User: Which surface of the target does the binder cover? The target is a helix-turn-helix transcriptional regulator from Rhodobacterales, possibly just one domain of it.

Target: MTYIPALQALADPTRRALLDRLRLGPASAGRLAQGFRVSRPAVSQHLRVLVCAGLLDVSACGARRIYRLRPEGLEALRGYLDALCHDARMGTPPDAPPSA

Starting nanobody: QVQLQESGGGTVQPGGSLKLSCSAAPEPGYSIDAAGWFRQAPGQEREFVAGINWDGGDTYYADSVKGRFTISRDNAMNAVYLQMNSVKAEDTAVYYCAADAERRSGSGSGYYLYWGQGTQVTVSS

Structure prediction before any mutation:
């Protein structure tokens, strides 16, 4: 199960806000720091956590690093949450036969 | 808070064109950093369509709409537009405007993503 790093990364409100901004398109650390009005080192640390959790990709564009959402990074967490939602909707006890 | 209102939805023939508008009404003390469009077809997850940076105007598009759709904005009017050309049946969806906005403060933290209520686009043959 690889969902735990993503879950832990999402616990922080600044990292959630960064992810929400990146839903509207890729951005450099400089643009993200400017838009959030926090220090460049603080934004870079959050972005490193998000990259390490597999939630962001980073690429070079000249001297800049461009961050974008990595769709695959949330799949394990979504699968876990979907399974919980499925079990809750079916009202299934833990030892009941699985349903589709 | 930022209120968003979409308009311009409707029925269009395949290959046709339609322009969506989104009027943003930020409360005092809020400023928009970026805006965009998402869409959701029946039984599908909501998906990104296009985004635009408020300053500088850089644009980004989902692969499925590149070359056919154009996003733009009017900073003076607090408006975001989506020009949809060469539309296909797969473009049928409810289109949602979204904006990422900051509540201005001394610390500069507190960005939030705001959503409109959606406007229906139907591509019918």
């Amino acid at each position: 199960m690889t969902y735990i790093p993503a879950l832990q990364a999402l616990a922080d409100p600044t990292r959630r806000a960064l992810l929400d901004r990146l839903r509207l398109g890729p951005a450099s650390a400089g643009r993200l720091a400017q838009g959030f009005r926090v220090s460049r080192p603080a934004v870079s640390q959050h972005l490193r956590v998000l990259v390490c959790a597999g939630l962001l990709d980073v690429s070079a564009c000249g001297a800049r690093r461009i961050y974008r959402l990595r769709p695959e990074g949330l799949e394990a967490l979504r699968g876990y949450l979907d399974a919980l939602c499925h079990d809750a909707r079916m009202g299934t006890p833990p030892d009941a036969p699985p349903s589709a | 808070q930022v209120q968003l209102q979409e308009s311009g939805g409707g029925t269009v023939q395949p290959g046709g064109s339609l322009k969506l508008s989104c009027s943003a009404a930020p409360e005092p003390g809020y400023s928009i950093d970026a805006a965009g469009w998402f869409r959701q077809a029946p039984g599908q997850e909501r998906e990104f369509v296009a985004g635009i940076n408020w300053d500088g105007g850089d644009t980004y598009y989902a692969d499925s709409v590149k070359g056919r759709f154009t996003i733009s904005r009017d900073n003076a009017m607090n408006a975001v537009y989506l020009q949809m050309n060469s539309v296909k049946a797969e473009d049928t969806a409810v289109y949602y405007c979204a904006a990422d906005a900051e509540r201005r403060s001394g610390s500069g933290s507190g960005y939030y993503l705001y959503w409109g209520q959606g406007t229906q686009v139907t591509v019918s043959s």

Expert: It covers the target's helical residues A17, D20, R21, R23, L24, R31, Q34, G35 and F36, plus loop residues G25, P26 and R37. Structures and binding outcomes here are all computed, not measured. Numbering runs sequentially along each chain, not by an antibody scheme.

User: Is D100H/Y111F, in CDR3, a stronger or weaker binder than the starting nanobody?

Expert: Stronger, by prediction, so it becomes the running best. The start has no reliable binding pose. Now H100 hydrogen-bonds to the target's A17 backbone and rests against D20, R21 and F36, while F111 meets the target's A17, G35 and F36. Removing an acid near the target's D20 may help, but neither mutation is tested alone.

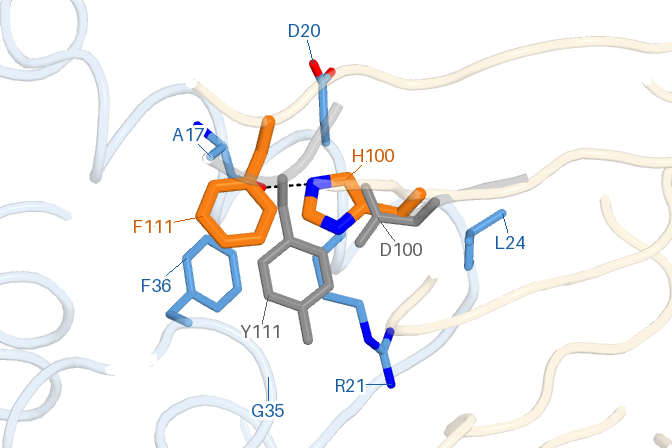
D100H/Y111F near the target's A17, D20, R21 and F36, with old side chains gray, new ones orange and target residues blue. Dashes in these pictures mark polar contacts in a single prediction; only those that persist from model to model count as bonds in the text.

User: Does H100F improve complementarity with the target?

Expert: Yes, predicted binding improves, and the mutation stays. F100 trades the hydrogen bond for packing against the target's A17, keeping the other neighbors, so a nonpolar ring seems to suit this spot. The binder's D33 also gains salt bridges to the target's R21 and R31, while the binder's D58 loses its bridge to R31.

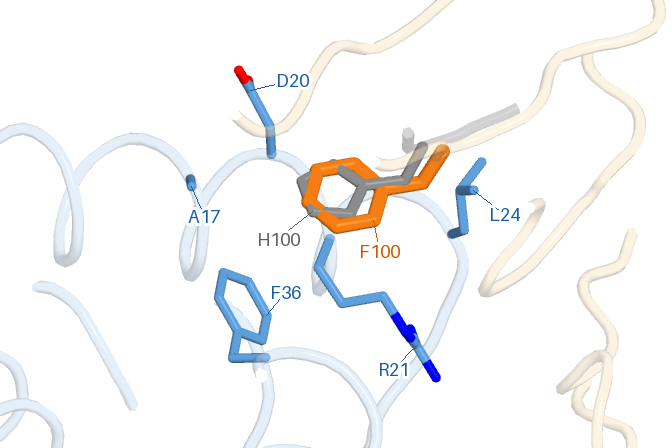
H100F beside the target's A17, D20, R21 and F36.

User: Tighter or looser binding after D33E/D55R, in CDR1 and CDR2?

Expert: Looser, in the prediction. E33 lies against the target's G35, losing the bridges to R21 and R31, although the binder's D58 regains R31. Position 55 is peripheral before and after. Glutamate keeps the charge but may be too long to place it well.

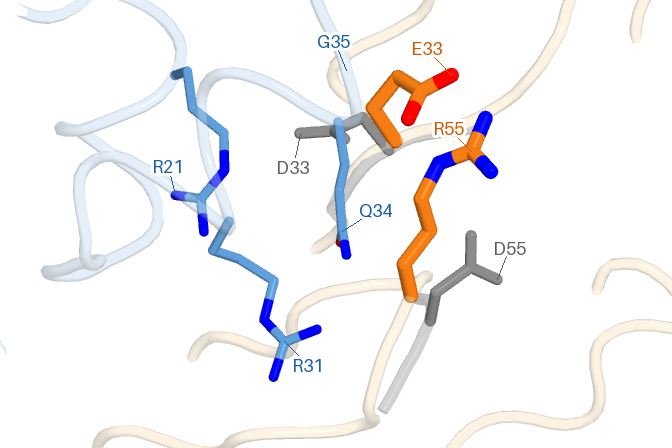
D33E/D55R with the target's R21, R31, Q34 and G35.

User: Is W54F/L113W, in CDR2 and CDR3, stronger or weaker than the running best?

Expert: Much weaker, as modelled, with no dependable pose. In the running best, W54 only grazes the target's R31, whereas L113 nestles against the target's R23 and L24. Tryptophan may crowd that spot, though either mutation could be responsible.

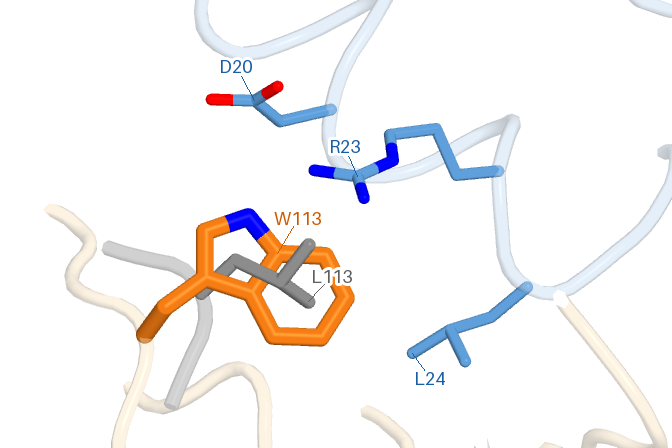
L113W near the target's D20, R23 and L24.

User: Does A98D/F111E, in CDR3, improve the fit?

Expert: No, predicted binding worsens sharply, and no convincing pose emerges. A98 sits at the edge of the target's L24, and F111 covers the target's A17, G35 and F36. Both mutations put charge beside nonpolar surface, where shedding water is probably costly.

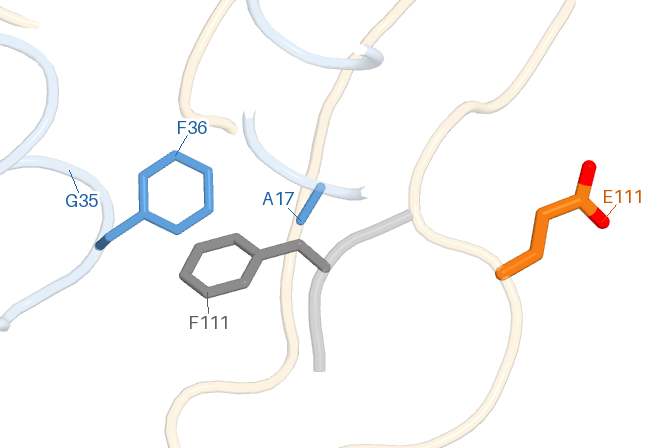
F111E laid onto the earlier design's pose, by the target's A17, G35 and F36.

User: Tighter or looser after F100Y/F111Y?

Expert: Far looser, by computation. Y100 hydrogen-bonds to the target's A17 backbone but loses F36. Y111 bonds to the target's G35 and F36 backbone but leaves A17. The new bonds apparently fail to repay the cost of burying hydroxyls and disturbing the packing.

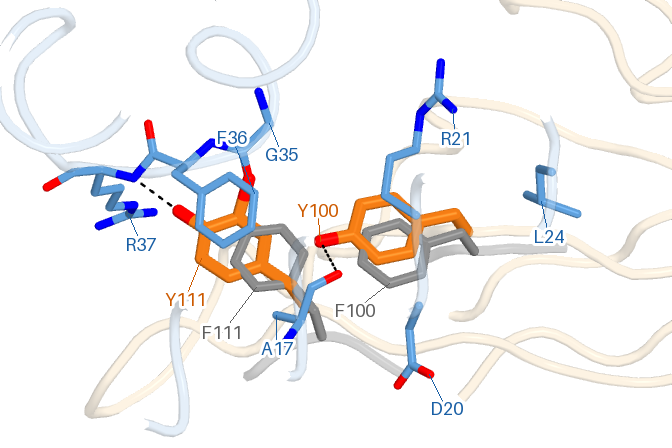
F100Y/F111Y with the target's A17, D20, R21, G35 and F36.

User: Is Y60V/A99V, in CDR2 and CDR3, stronger or weaker?

Expert: Weaker, the prediction says. Y60 lies on the target's P26 and hydrogen-bonds to its backbone; V60 touches G25 and P26 without that bond. V99 loses alanine's faint contact with the target's L24. Losing the ring at 60 could matter, as could branching at 99.

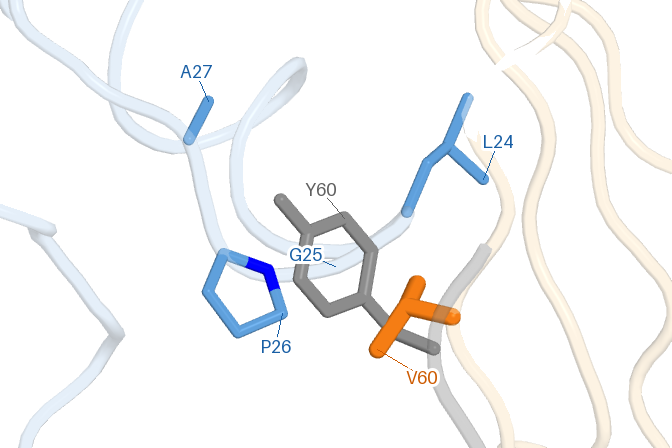
Y60V beside the target's G25 and P26.

User: Does I52L/N53D, in CDR2, improve complementarity?

Expert: Yes, modelled binding improves, making this the running best. Position 52 still just brushes the target's L24. N53 hydrogen-bonds to the target's R21 and leans on R31, whereas D53 forms a salt bridge with R31. Another acid plausibly suits these arginines, but L52 may contribute, and the binder's L113 also gains contact with the target's D20.

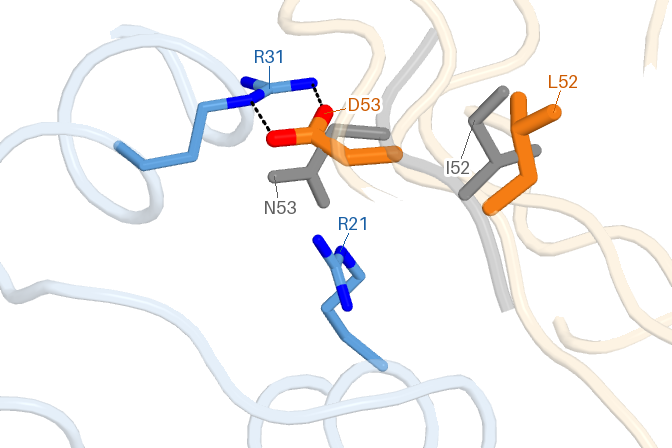
I52L/N53D near the target's R21 and R31.

User: Tighter or looser after S107G, in CDR3?

Expert: Neither, really: predicted binding is about level, and S107 stays. Neither serine nor glycine makes lasting contact with the target here.

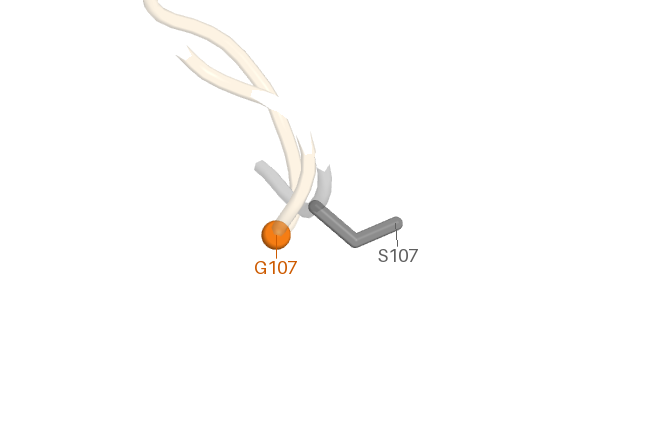
S107G, with no target residue close enough to be drawn.

User: Is D33E/F111Y stronger or weaker than the running best?

Expert: Weaker, as computed. E33 again loses the bridges to the target's R21 and R31. Y111 gives up the target's G35, keeps F36, touches A17 and hydrogen-bonds to the R37 backbone. The missing bridges are a likely cause, though tyrosine may share the blame.

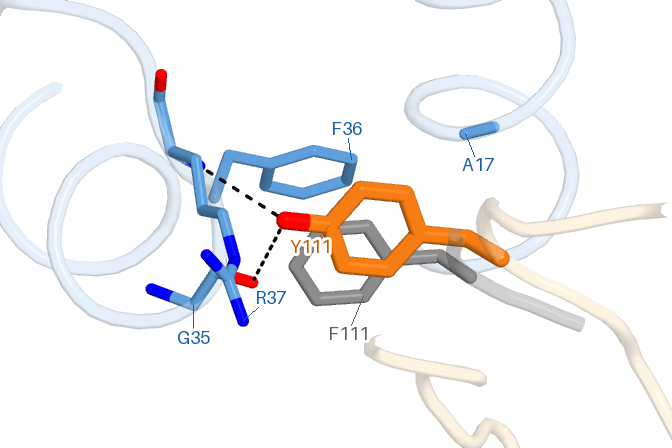
F111Y with the target's A17, G35, F36 and R37.

User: Does Y60H/A99S improve the fit?

Expert: Yes, predicted binding improves, and both mutations carry forward. H60 stays against the target's G25 and P26 without tyrosine's hydrogen bond, so that bond looks dispensable. S99, like alanine, only skims the target's L24. These contacts don't explain the gain.

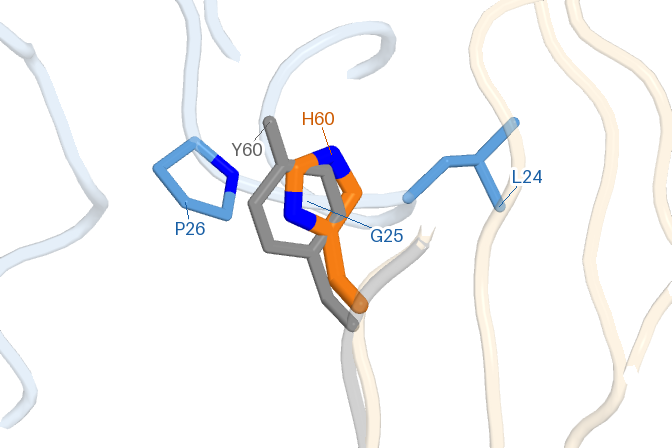
Y60H beside the target's L24, G25 and P26.

User: Tighter or looser after D33K/A98M?

Expert: Much looser, by prediction. K33 loses the bridges to the target's R21 and R31 and the hydrogen bond to R31's backbone, and probably repels both arginines. M98 makes fuller contact than alanine with the target's L24, but the binder's L113 loses its own contact there.

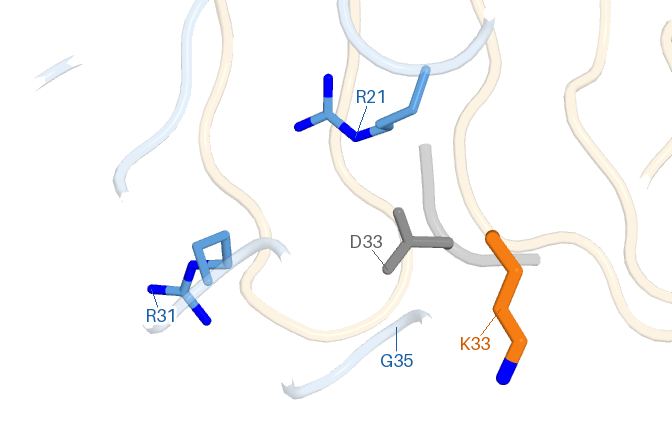
D33K near the target's R21, R31 and G35.

User: Is D33G alone stronger or weaker?

Expert: Weaker, as modelled. Glycine hardly reaches the target's R21 and loses the hold on R31 and G35. The binder's E102 also loses its salt bridge with the target's R37. As a single mutation, this is the clearest sign that the aspartate itself matters.

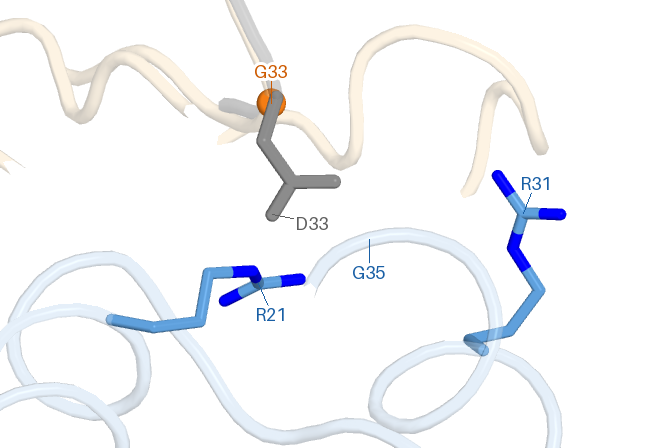
D33G with the target's R21, R31 and G35.

User: Does G36L/D53E, in CDR1 and CDR2, improve complementarity?

Expert: No, computed binding is far worse, with no trustworthy pose. In the running best, the binder's G36 borders the target's L24, and D53 bridges to the target's R21 and R31. Leucine may lack room, or glutamate may overshoot the arginines.

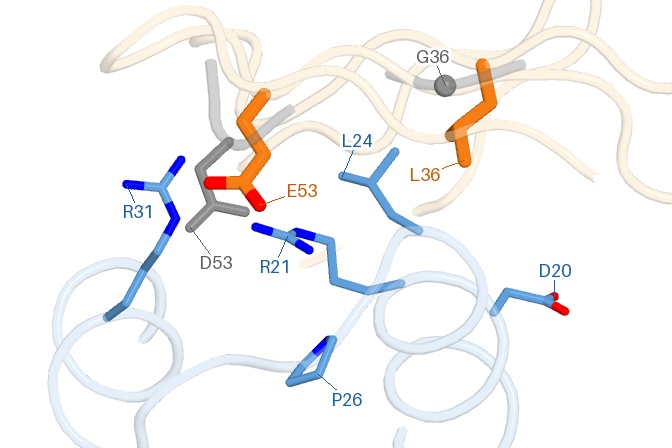
G36L/D53E near the target's R21, L24 and R31.

User: Tighter or looser after R104W/L113H, in CDR3?

Expert: Far looser, in the prediction. W104 removes a like-charge pairing with the target's R37 but scarcely touches it. H113 keeps leucine's contacts with the target's D20, R23 and L24 and adds a hydrogen bond to D20's backbone. The contacts don't account for the drop, though a polar ring may suit L24 poorly.

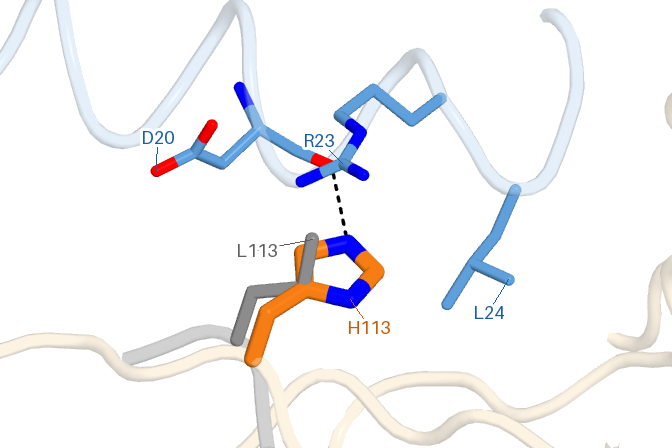
L113H beside the target's D20, R23 and L24.

User: Is D33W/H60T stronger or weaker than the running best?

Expert: Much weaker, by prediction. W33 keeps contact with the target's G35 but cannot bridge to R21 and R31. T60 keeps the target's P26 and loses G25. The lost charge pairing probably matters, though threonine's share is unknown.

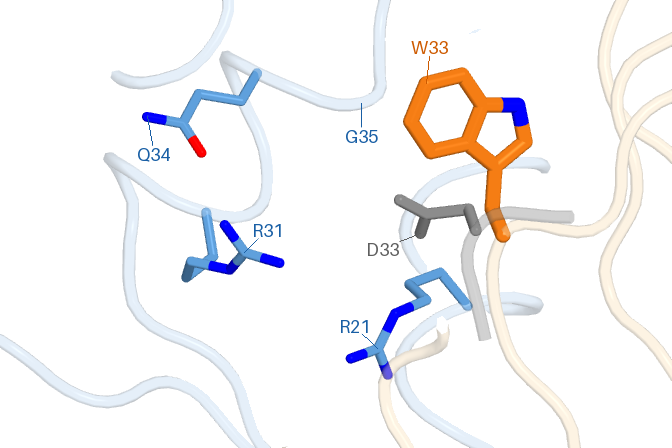
D33W with the target's R21, R31, Q34 and G35.

User: Which design is best overall?

Expert: The one carrying I52L/N53D/Y60H/A99S/D100F/Y111F. It has a confidently modelled interface and is predicted to bind far better than the start.

Final nanobody: QVQLQESGGGTVQPGGSLKLSCSAAPEPGYSIDAAGWFRQAPGQEREFVAGLDWDGGDTHYADSVKGRFTISRDNAMNAVYLQMNSVKAEDTAVYYCASFAERRSGSGSGFYLYWGQGTQVTVSS

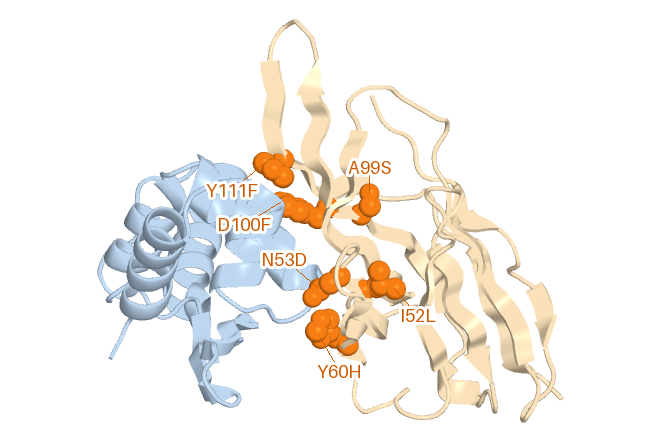
The final complex, with the target pale blue, the binder pale orange and side chains that differ from the start as orange spheres.

User: What does this target want from a binder?

Expert: The predictions favor short acids facing the target's R21 and R31, supplied by the binder's D33 and D53. Every design that replaces D33 fares worse, even with glutamate. The binder's E102 adds a salt bridge to the target's R37.

They also favor nonpolar rings around the target's F36: the binder's F100 spans A17, D20, R21 and F36, while its F111 covers G35 and F36. The binder's L113, with framework F38 and F48, covers the target's R23 and L24 region, and a compact ring, H60, sits on the target's G25 and P26.

The predictions discourage positive charge or bulk at binder position 33, hydroxyls or charge on the two CDR3 phenylalanine positions, and large or polar replacements for L113, although these lessons come from paired mutations. Extra hydrogen bonds alone do not assure better predicted binding.